The target, a bacterial Rrf2 family transcriptional regulator: MSTVLKLSEAASIAFHAMLFVAENTDGPVSAKTIASALDVSEAHLAKVLQRLAGVGLLRSTRGPKGGFTLGKPAKKITLLDVYEAIEGALSSARCLFGTPICDRKQCIFGEILPEVSKRLREHMATKTLFQLAQ

The starting design, a 77-residue minibinder: SNDSDKDTETIVEIFYEVIILFLELFFGKPGDTSALEELAEKYPDIVKKVKVKKSSKGTISISVELNNGLEFEIEIS

Predicted complex (target, then binder):
Amino acid sequence: MSTVLKLSEAASIAFHAMLFVAENTDGPVSAKTIASALDVSEAHLAKVLQRLAGVGLLRSTRGPKGGFTLGKPAKKITLLDVYEAIEGALSSARCLFGTPICDRKQCIFGEILPEVSKRLREHMATKTLFQLAQ
Amino acid sequence: SNDSDKDTETIVEIFYEVIILFLELFFGKPGDTSALEELAEKYPDIVKKVKVKKSSKGTISISVELNNGLEFEIEIS
């Protein structure tokens, strides 16, 4: 049995934080509010939010009325944008799915994984935060 | 062989479909896992069994066993 795809806890937090912010259009959303909505610690969330802001997917506003808003329109933010902000480039290579199947034995997925990775990347590149918030 | 090439393309489609359905469960509205479990009915010549598990920690895993003995798993932690 081979694990083909793994999403980290940080990536999970990032996707759900982006969805929550996208659904709350009435102004900046504080890290505390997001942490409460997602039921995660502010410490875990803080690193993720800073990473998302650093790549422009969120906008951070300082001060007591500060918080986070989307850094671009939800229609312009893709699943791939969020994934790559946290995990790095979604590779079409054999390491995309976090398994060394190709390293140790006859590559069971040698012809399959590149094609699956390509299709997955194309899907994630076209699926927007706006579509998911519907 | 021809049958092997045809099965490989079908396996690519199954991989892709499982991943997409899994991502829709993960990112979308709370969903019905029946679409994933119905893959064995959709591809009976290739798919032997599909299992969907959710751990108490919130880890979701999907395991697919094919008739040729190949198994793969998708996991979110």
């Amino acid at each position: 049995m081979s694990t083909v795809l793994k999403l980290s806890e940080a990536a999970s937090i990032a996707f759900h934080a982006m969805l929550f912010v996208a659904e709350n259009t009435d102004g900046p959303v504080s890290a505390k509010t997001i942490a409460s909505a997602l039921d995660v610690s502010e410490a875990h969330l803080a690193k993720v939010l800073q990473r998302l802001a650093g790549v422009g997917l969120l906008r951070s506003t300082r001060g007591p009325k500060g918080g986070f808003t989307l850094g671009k329109p939800a229609k312009k933010i893709t699943l791939l944008d969020v994934y790559e902000a946290i995990e790095g480039a979604l590779s079409s290579a054999r390491c995309l799915f976090g398994t060394p199947i190709c390293d140790r034995k006859q590559c069971i997925f040698g012809e399959i994984l590149p094609e699956v990775s390509k299709r997955l990347r194309e899907h994630m590149a076209t699926k927007t935060l706006f579509q998911l918030a519907q | 062989s021809n049958d092997s090439d045809k099965d490989t393309e079908t396996i690519v489609e199954i991989f892709y479909e499982v991943i997409i359905l899994f991502l829709e469960l993960f990112f979308g509205k709370p969903g019905d896992t029946s679409a994933l479990e119905e893959l064995a009915e959709k591809y009976p010549d290739i798919v032997k069994k599909v299992k969907v598990k959710k751990s108490s920690k919130g880890t979701i895993s999907i395991s697919v066993e094919l008739n040729n003995g190949l198994e793969f798993e998708i996991e979110i932690s």

The site combines the target's N-terminal strand with neighboring helices. The binder's third strand pairs with that strand through backbone hydrogen bonds, while its first helix lies across target residues including Ile112, Arg119, His123 and Phe15. All structures and outcomes here come from computational prediction, not measurement, and real binding may differ. Each candidate adds mutations to the baseline, the best binder so far.

What happens when the starting design takes V12D, I20S and F27I?

Predicted binding is reduced. In the baseline, binder Val12 rests on target Ile112 and Glu115, Ile20 on target His123, and Phe27 on target Phe15, Leu79 and Leu132. The candidate has no reliable placement, so its contacts are unknown, but a less bulky, more polar helix face plausibly covers these surfaces less well.

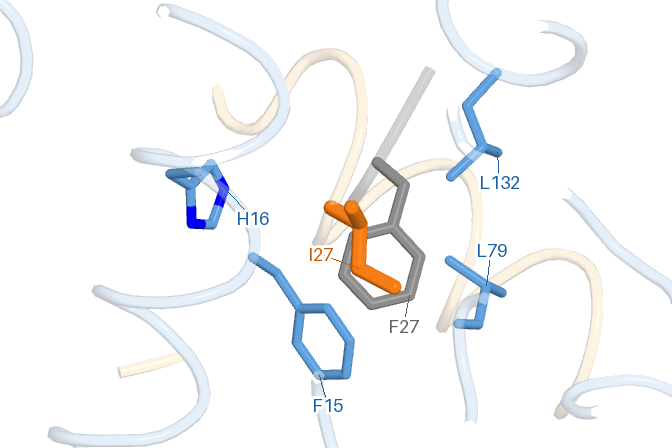
F27I is shown with the old side chain in gray, the new one in orange, and target Phe15, His16, Leu79 and Leu132 in blue. Each close-up shows one of several predicted models, with close polar atoms joined by dashes; the text counts only contacts that most of the models share.

How do the adjacent mutations F26T and F27V fare?

The modelled interaction gets weaker. Binder Phe26 normally touches target Leu7, Ser12 and Phe15, beside the patch that binder Phe27 covers. No dependable complex emerges. Threonine and valine are short and beta-branched, so they may cost both reach and helix stability.

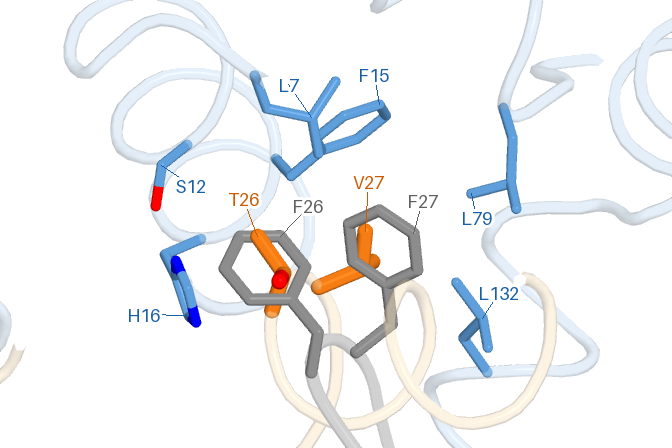
F26T and F27V appear with target Leu7, Ser12, Phe15, His16, Leu79 and Leu132.

What do D7S and E73V do?

Their predicted effect is negative, and the binder's position becomes uncertain. Binder Asp7 has no steady target contact, while Glu73 lies against target Met1 and pairs with the backbone of target Ser2 and Val4. Valine could make the same backbone bonds, so the contacts leave this loss unexplained.

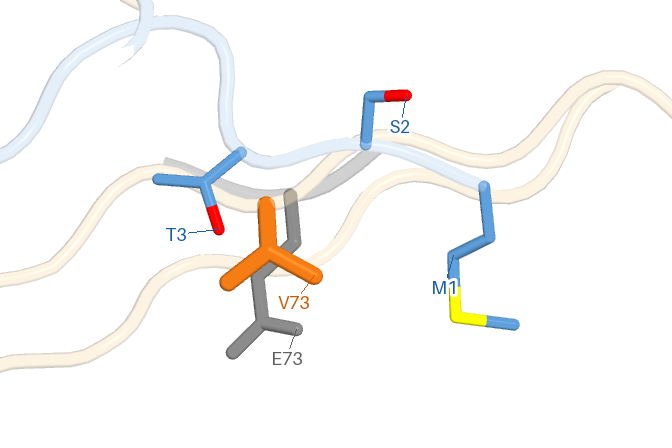
E73V is drawn beside target Met1, Ser2 and Thr3.

What comes of combining E9D, E13R and F72Y?

Predicted binding falls, with no clear docking arrangement. Binder Glu9 forms a salt bridge with target Arg119, which binder Glu13 also grazes. A shorter aspartate may struggle to reach that charge, and a new arginine may repel it. F72Y also adds a hydroxyl to a ring that meets nonpolar target Val4.

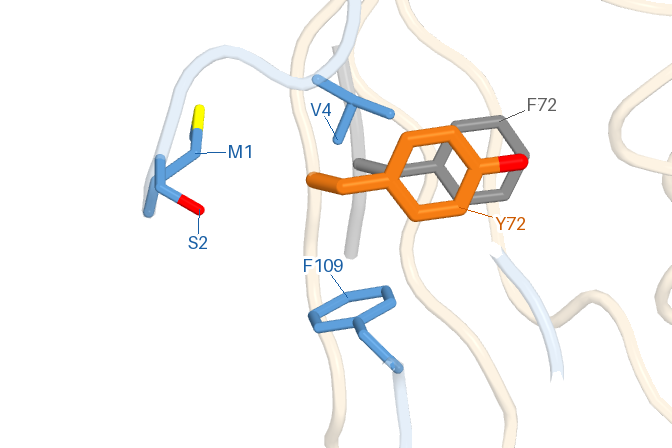
F72Y is shown near target Met1, Ser2, Val4 and Phe109.

Suppose the binder carries F26L and F27H?

The predicted effect is negative. Both original rings lean on target Phe15, and their replacements cannot be placed with confidence. Leucine stays hydrophobic, whereas histidine brings polar atoms toward target Leu79 and Leu132. That makes F27H the likelier cause, though it is not tested alone.

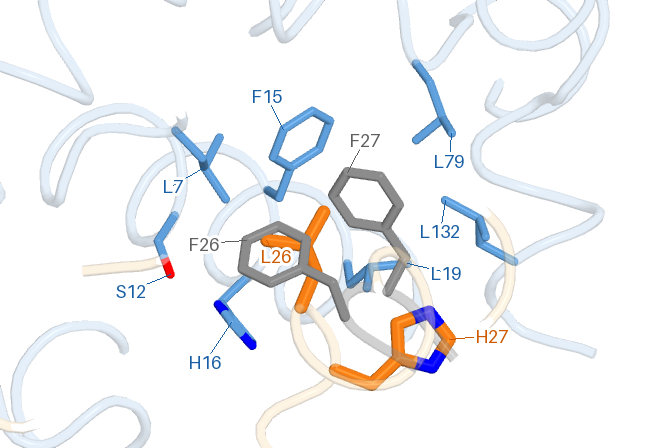
F26L and F27H are seen among target residues including Leu7, Phe15, His16, Leu79 and Leu132.

How does the interface respond to F15H, I19T and I74L?

The modelled interaction weakens and has no settled geometry. In the baseline, binder Phe15 contacts target Val4, Ile112 and Val116, Ile19 meets target Phe97 and Leu120, and Ile74 meets target Leu5. All these partners are nonpolar, so histidine and threonine would probably shed water without finding replacement hydrogen bonds.

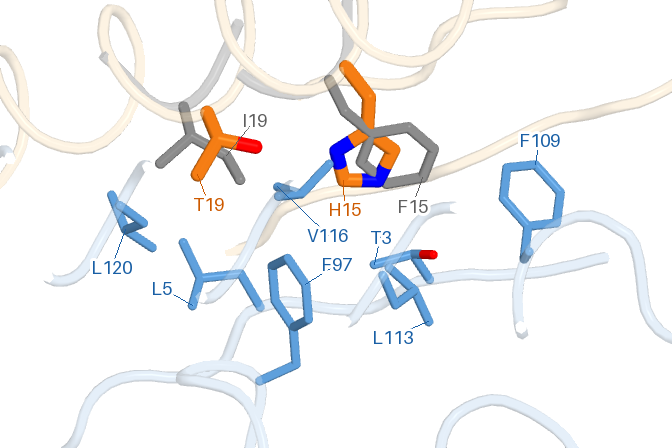
F15H and I19T appear with target residues including Leu5, Phe97, Phe109, Val116 and Leu120.

Where do V12Y, L70Y and E75D lead?

They reduce predicted binding, leaving the new contacts unresolved. Binder Val12 sits against target Ile112, and Leu70 against target Ile108 and Phe109, where bulky, hydroxyl-tipped rings may fit poorly. Binder Glu75 pairs with the backbone of target Leu5, and aspartate generally favors strands less.

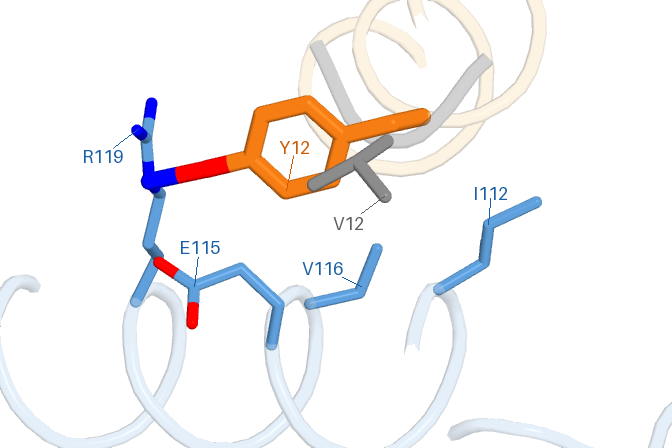
V12Y is drawn with target Ile112, Glu115, Val116 and Arg119.

What about S63L, E71Y and E73W in the binder's strands?

Binding is predicted to be reduced. Binder Glu71 and Glu73 both touch target Met1, and binder Ser63 only brushes it. Three larger side chains might crowd this end of the target, although no trustworthy structure is available to show it.

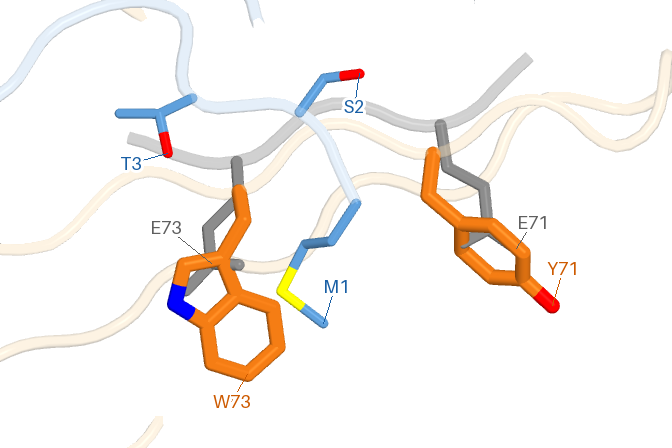
E73W and E71Y are shown beside target Met1, Ser2 and Thr3.

How does a candidate with F27K and E73Y compare?

Its modelled interaction is weaker, and its orientation is in doubt. Lysine puts a charge where binder Phe27 meets target Phe15, Leu79 and Leu132, a likely mismatch with that oily patch. The tyrosine replacing binder Glu73 beside target Met1 may contribute too.

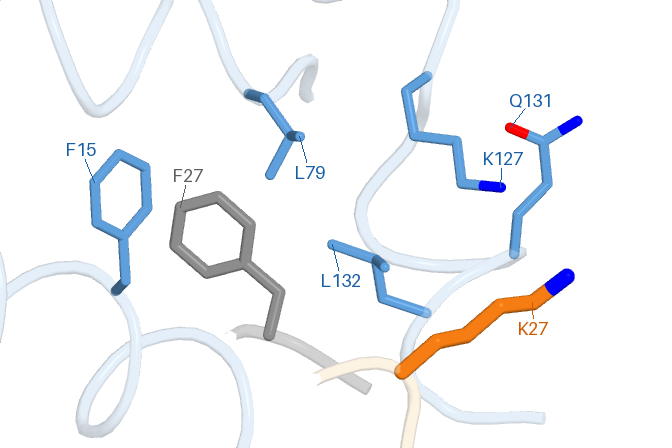
F27K, laid onto the earlier design's pose, appears with target Phe15, Leu79, Lys127, Gln131 and Leu132.

What is the effect of Y16F, I20V and E73I?

It is negative in the prediction. Binder Tyr16, Ile20 and Glu73 originally contact target Arg119, His123 and Met1, respectively. Valine shortens one contact residue and isoleucine removes a charge from the strand, but without a credible complex, no single mutation can be blamed.

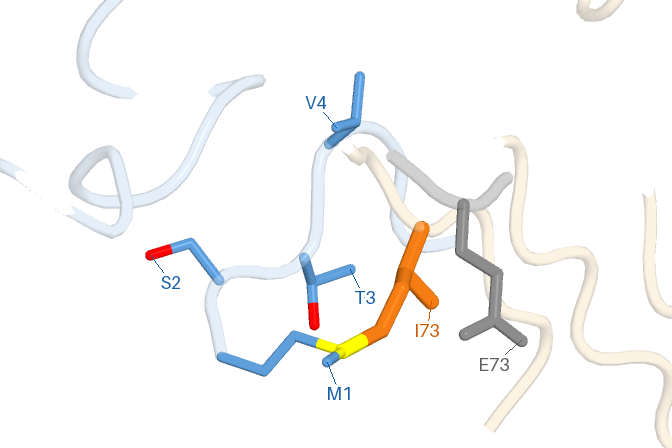
E73I is seen alongside target Met1, Ser2, Thr3 and Val4.

What if the pairing strand receives E71L, E75L and S77G?

Predicted binding is reduced, and the binder finds no definite position. Binder Glu71 touches target Met1, while Glu75 and Ser77 hydrogen-bond to the target backbone at Leu5 and Leu7. Glycine removes the serine hydroxyl and adds flexibility, which may fray the end of the pairing.

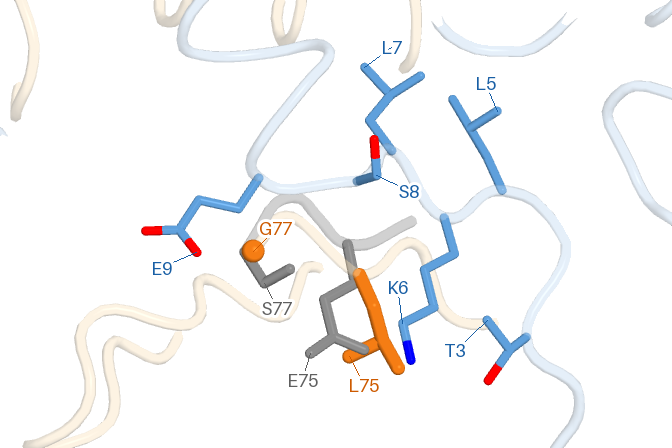
E75L and S77G are drawn with target Thr3 and Leu5 through Glu9.

How do E13P, F15Y and E75P play out?

The modelled interaction gets weaker, with no reliable fit. Proline lacks a backbone amide hydrogen, so it could disturb both the helix at binder position 13 and the pairing of position 75 with target Leu5. F15Y also brings a hydroxyl toward nonpolar target Val4, Ile112 and Val116.

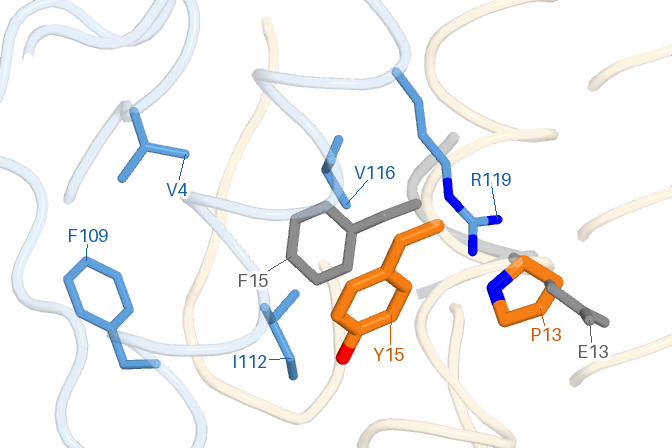
F15Y and E13P appear with target Val4, Phe109, Ile112, Val116 and Arg119.

What follows from F15R, Y16W and I19V?

The predicted effect is negative, and the resulting contacts are unclear. Arginine probably suits the hydrophobic surroundings of binder Phe15 poorly. Tryptophan also adds bulk beside target Arg119, and valine offers less surface to target Phe97 and Leu120.

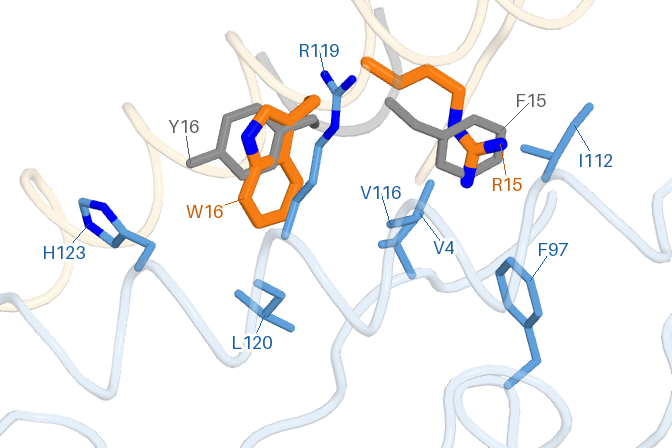
Y16W and F15R are shown among target residues including Val4, Ile112, Val116, Arg119 and His123.

Do E13N, I19L and E75P change the picture?

Predicted binding goes down, without a convincing bound arrangement. Proline again may interrupt the backbone pairing with target Leu5. The other mutations remove a negative charge near target Arg119 and reshape the side chain facing target Phe97 and Leu120, so the cause may be shared.

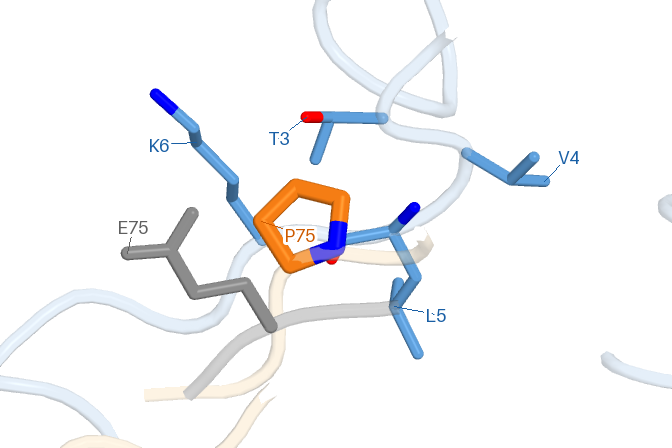
E75P, overlaid on the earlier design's pose, is drawn with target Thr3, Val4, Leu5 and Lys6.

What does pairing E13W with E75S produce?

It yields a weaker modelled interaction and an uncertain placement. Binder Glu13 only skims target Arg119, and Glu75 holds target Leu5 through its backbone, so the contacts offer little explanation. Losing two negative charges near target Arg119 and Lys6 is one possibility.

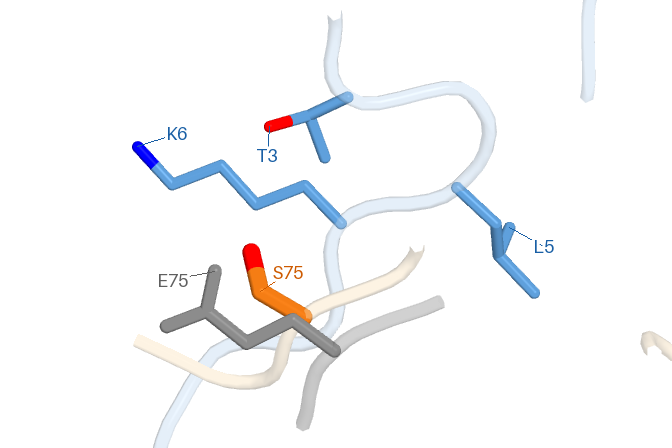
E75S is seen next to target Thr3, Leu5 and Lys6.

How does the binder fare with T8K and F26L?

Predicted binding is improved, and this candidate becomes the baseline. Binder Thr8 hardly reaches target Glu111 and Ile112, whereas the longer, positive Lys8 forms a salt bridge with that glutamate. Binder Leu26 gives up the ring's contacts with target Leu7, Ser12 and Phe15, but keeps the backbone hydrogen bond to target His16 and now rests against it. Elsewhere, binder Ile19 gains contact with target Leu5, and Glu75 with target Lys6.

The salt bridge may drive the gain, though neither mutation is isolated. Since leucine is tolerated here, the earlier loss with F26L and F27H more likely reflects the histidine.

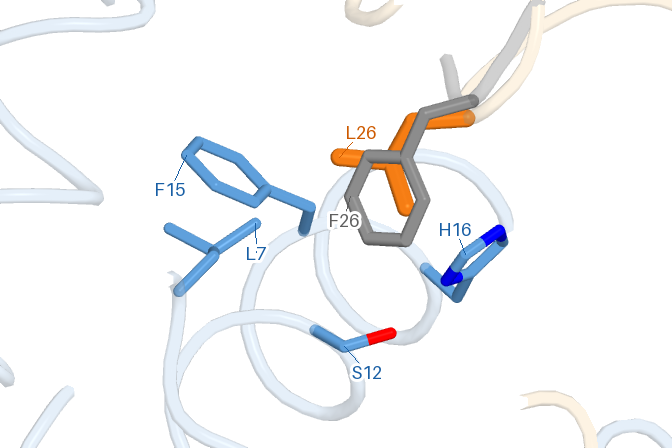
F26L is shown with target Leu7, Ser12, Phe15 and His16.

What happens when this baseline takes G58I, F72I and S77Q?

The modelled interaction gets much stronger, and all three mutations are carried forward. In a binder loop, Gly58 has no steady contact, but Ile58 nestles against target Glu9, Ile13, His16 and Val40, with a backbone hydrogen bond to target Ser12. The backbone of neighboring binder Lys57 now bonds to target His16. Binder Gln77 retains the contact with target Lys6 and extends the backbone pairing from target Leu7 to Glu9.

Binder Ile72, meanwhile, loses the old ring's contact with target Phe109 and only grazes target Thr3. Binder Phe15 picks up target Thr3 and Phe97, while Ile19 lets go of target Phe97 and Glu75 of target Lys6. The newly covered patch and longer pairing plausibly outweigh these losses.

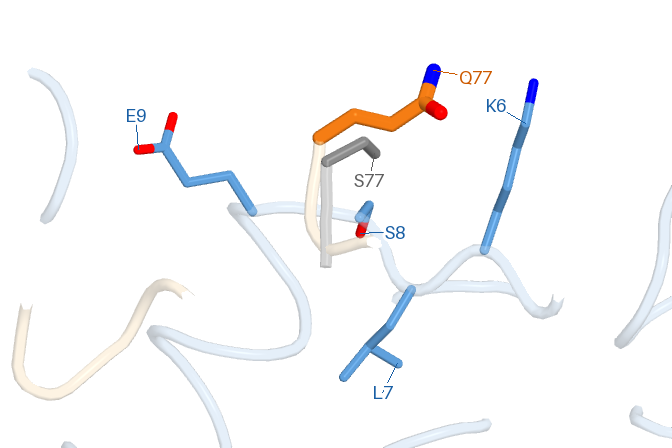
S77Q appears beside target Lys6, Leu7, Ser8 and Glu9.

What do V12I, Y16F and L39F do from there?

The predicted effect is strongly positive, making this the new baseline. Binder Val12 touches only target Ile112 at this stage, while the slightly larger Ile12 also reaches target Glu115, Val116 and Arg119. Binder Phe16 keeps tyrosine's contact with target Arg119 and adds target Leu120 and His123, perhaps because a ring without a hydroxyl is easier to bury. The earlier loss involving Y16F may therefore stem from its companion mutations or the different baseline.

Position 39, in the binder's second helix, has no steady target contact before or after, so any contribution is probably indirect. Binder Phe15 trades target Phe97 for Leu5, Ile19 regains target Phe97, and Phe27 adds target His16, while binder Glu13 loses a salt bridge to target Arg119.

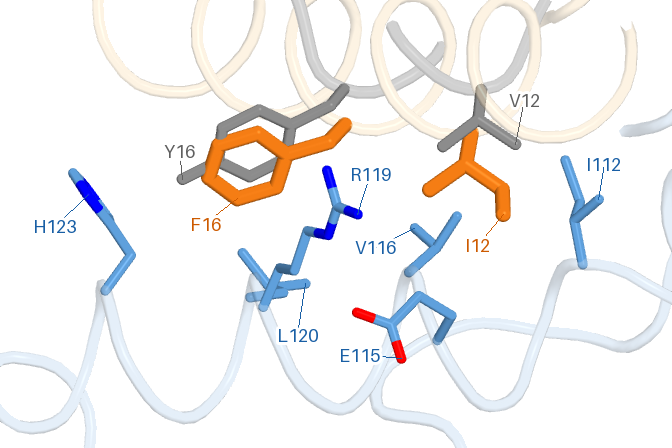
V12I and Y16F are drawn with target Ile112, Glu115, Val116, Arg119, Leu120 and His123.

How do K8E, F27G and I58M compare with that baseline?

Predicted binding is greatly reduced, so the baseline stands. The candidate cannot be docked reliably, but glycine leaves no side chain to fill the place of binder Phe27 among target Phe15, His16, Leu79 and Leu132. Binder Lys8 now lies on target Ile108 and Ile112, and glutamate there might repel nearby target Glu111. Flexible methionine may also fit target Ile13 and Val40 less snugly than isoleucine.

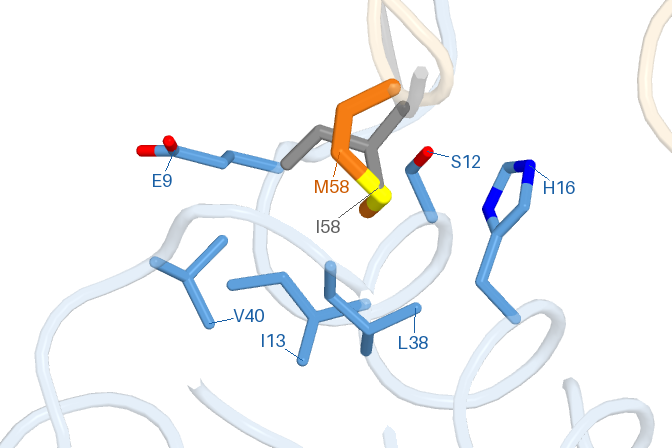
I58M is shown among target Glu9, Ser12, Ile13, His16, Leu38 and Val40.

The best design overall carries T8K, V12I, Y16F, F26L, L39F, G58I, F72I and S77Q. Its predicted binding is far better than that of the starting design, and its interface is modelled with confidence.

Its sequence: SNDSDKDKETIIEIFFEVIILFLELLFGKPGDTSALEEFAEKYPDIVKKVKVKKSSKITISISVELNNGLEIEIEIQ

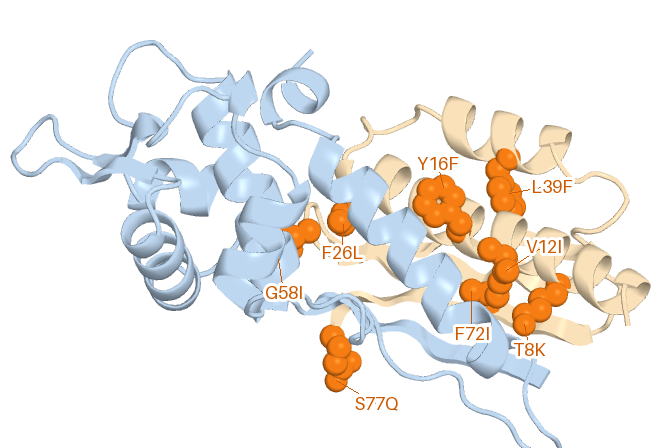
The whole final complex shows the target in pale blue and the binder in pale orange, with side chains that differ from the start as orange spheres.

What does this target want from a binder?

The predictions favor a hydrophobic helix face, with binder Ile12, Phe15, Phe16, Ile19 and Ile20 covering the target helix from Ile112 to His123. At its edge, they favor binder Glu9 opposite target Arg119 and a long side chain such as Lys8 by target Ile108 and Ile112. Farther along, binder Phe27 fills the patch of target Phe15, Leu79 and Leu132, leucine suffices at position 26, and loop residue Ile58 covers target Ile13, His16 and Val40.

They also favor an unbroken binder strand from position 71 to 77, paired with the target backbone from Met1 to Glu9, with nonpolar binder Leu70, Ile72, Ile74 and Ile76 adding side-chain contacts. Candidates do worse with polar or charged residues at binder positions 12, 15, 19, 20 and 27, any tested replacement of Phe27, Glu73 or Glu75, or proline or glycine in the pairing strand. Because the mutations always come in groups, these preferences are inferred from combinations and remain less certain for any single position.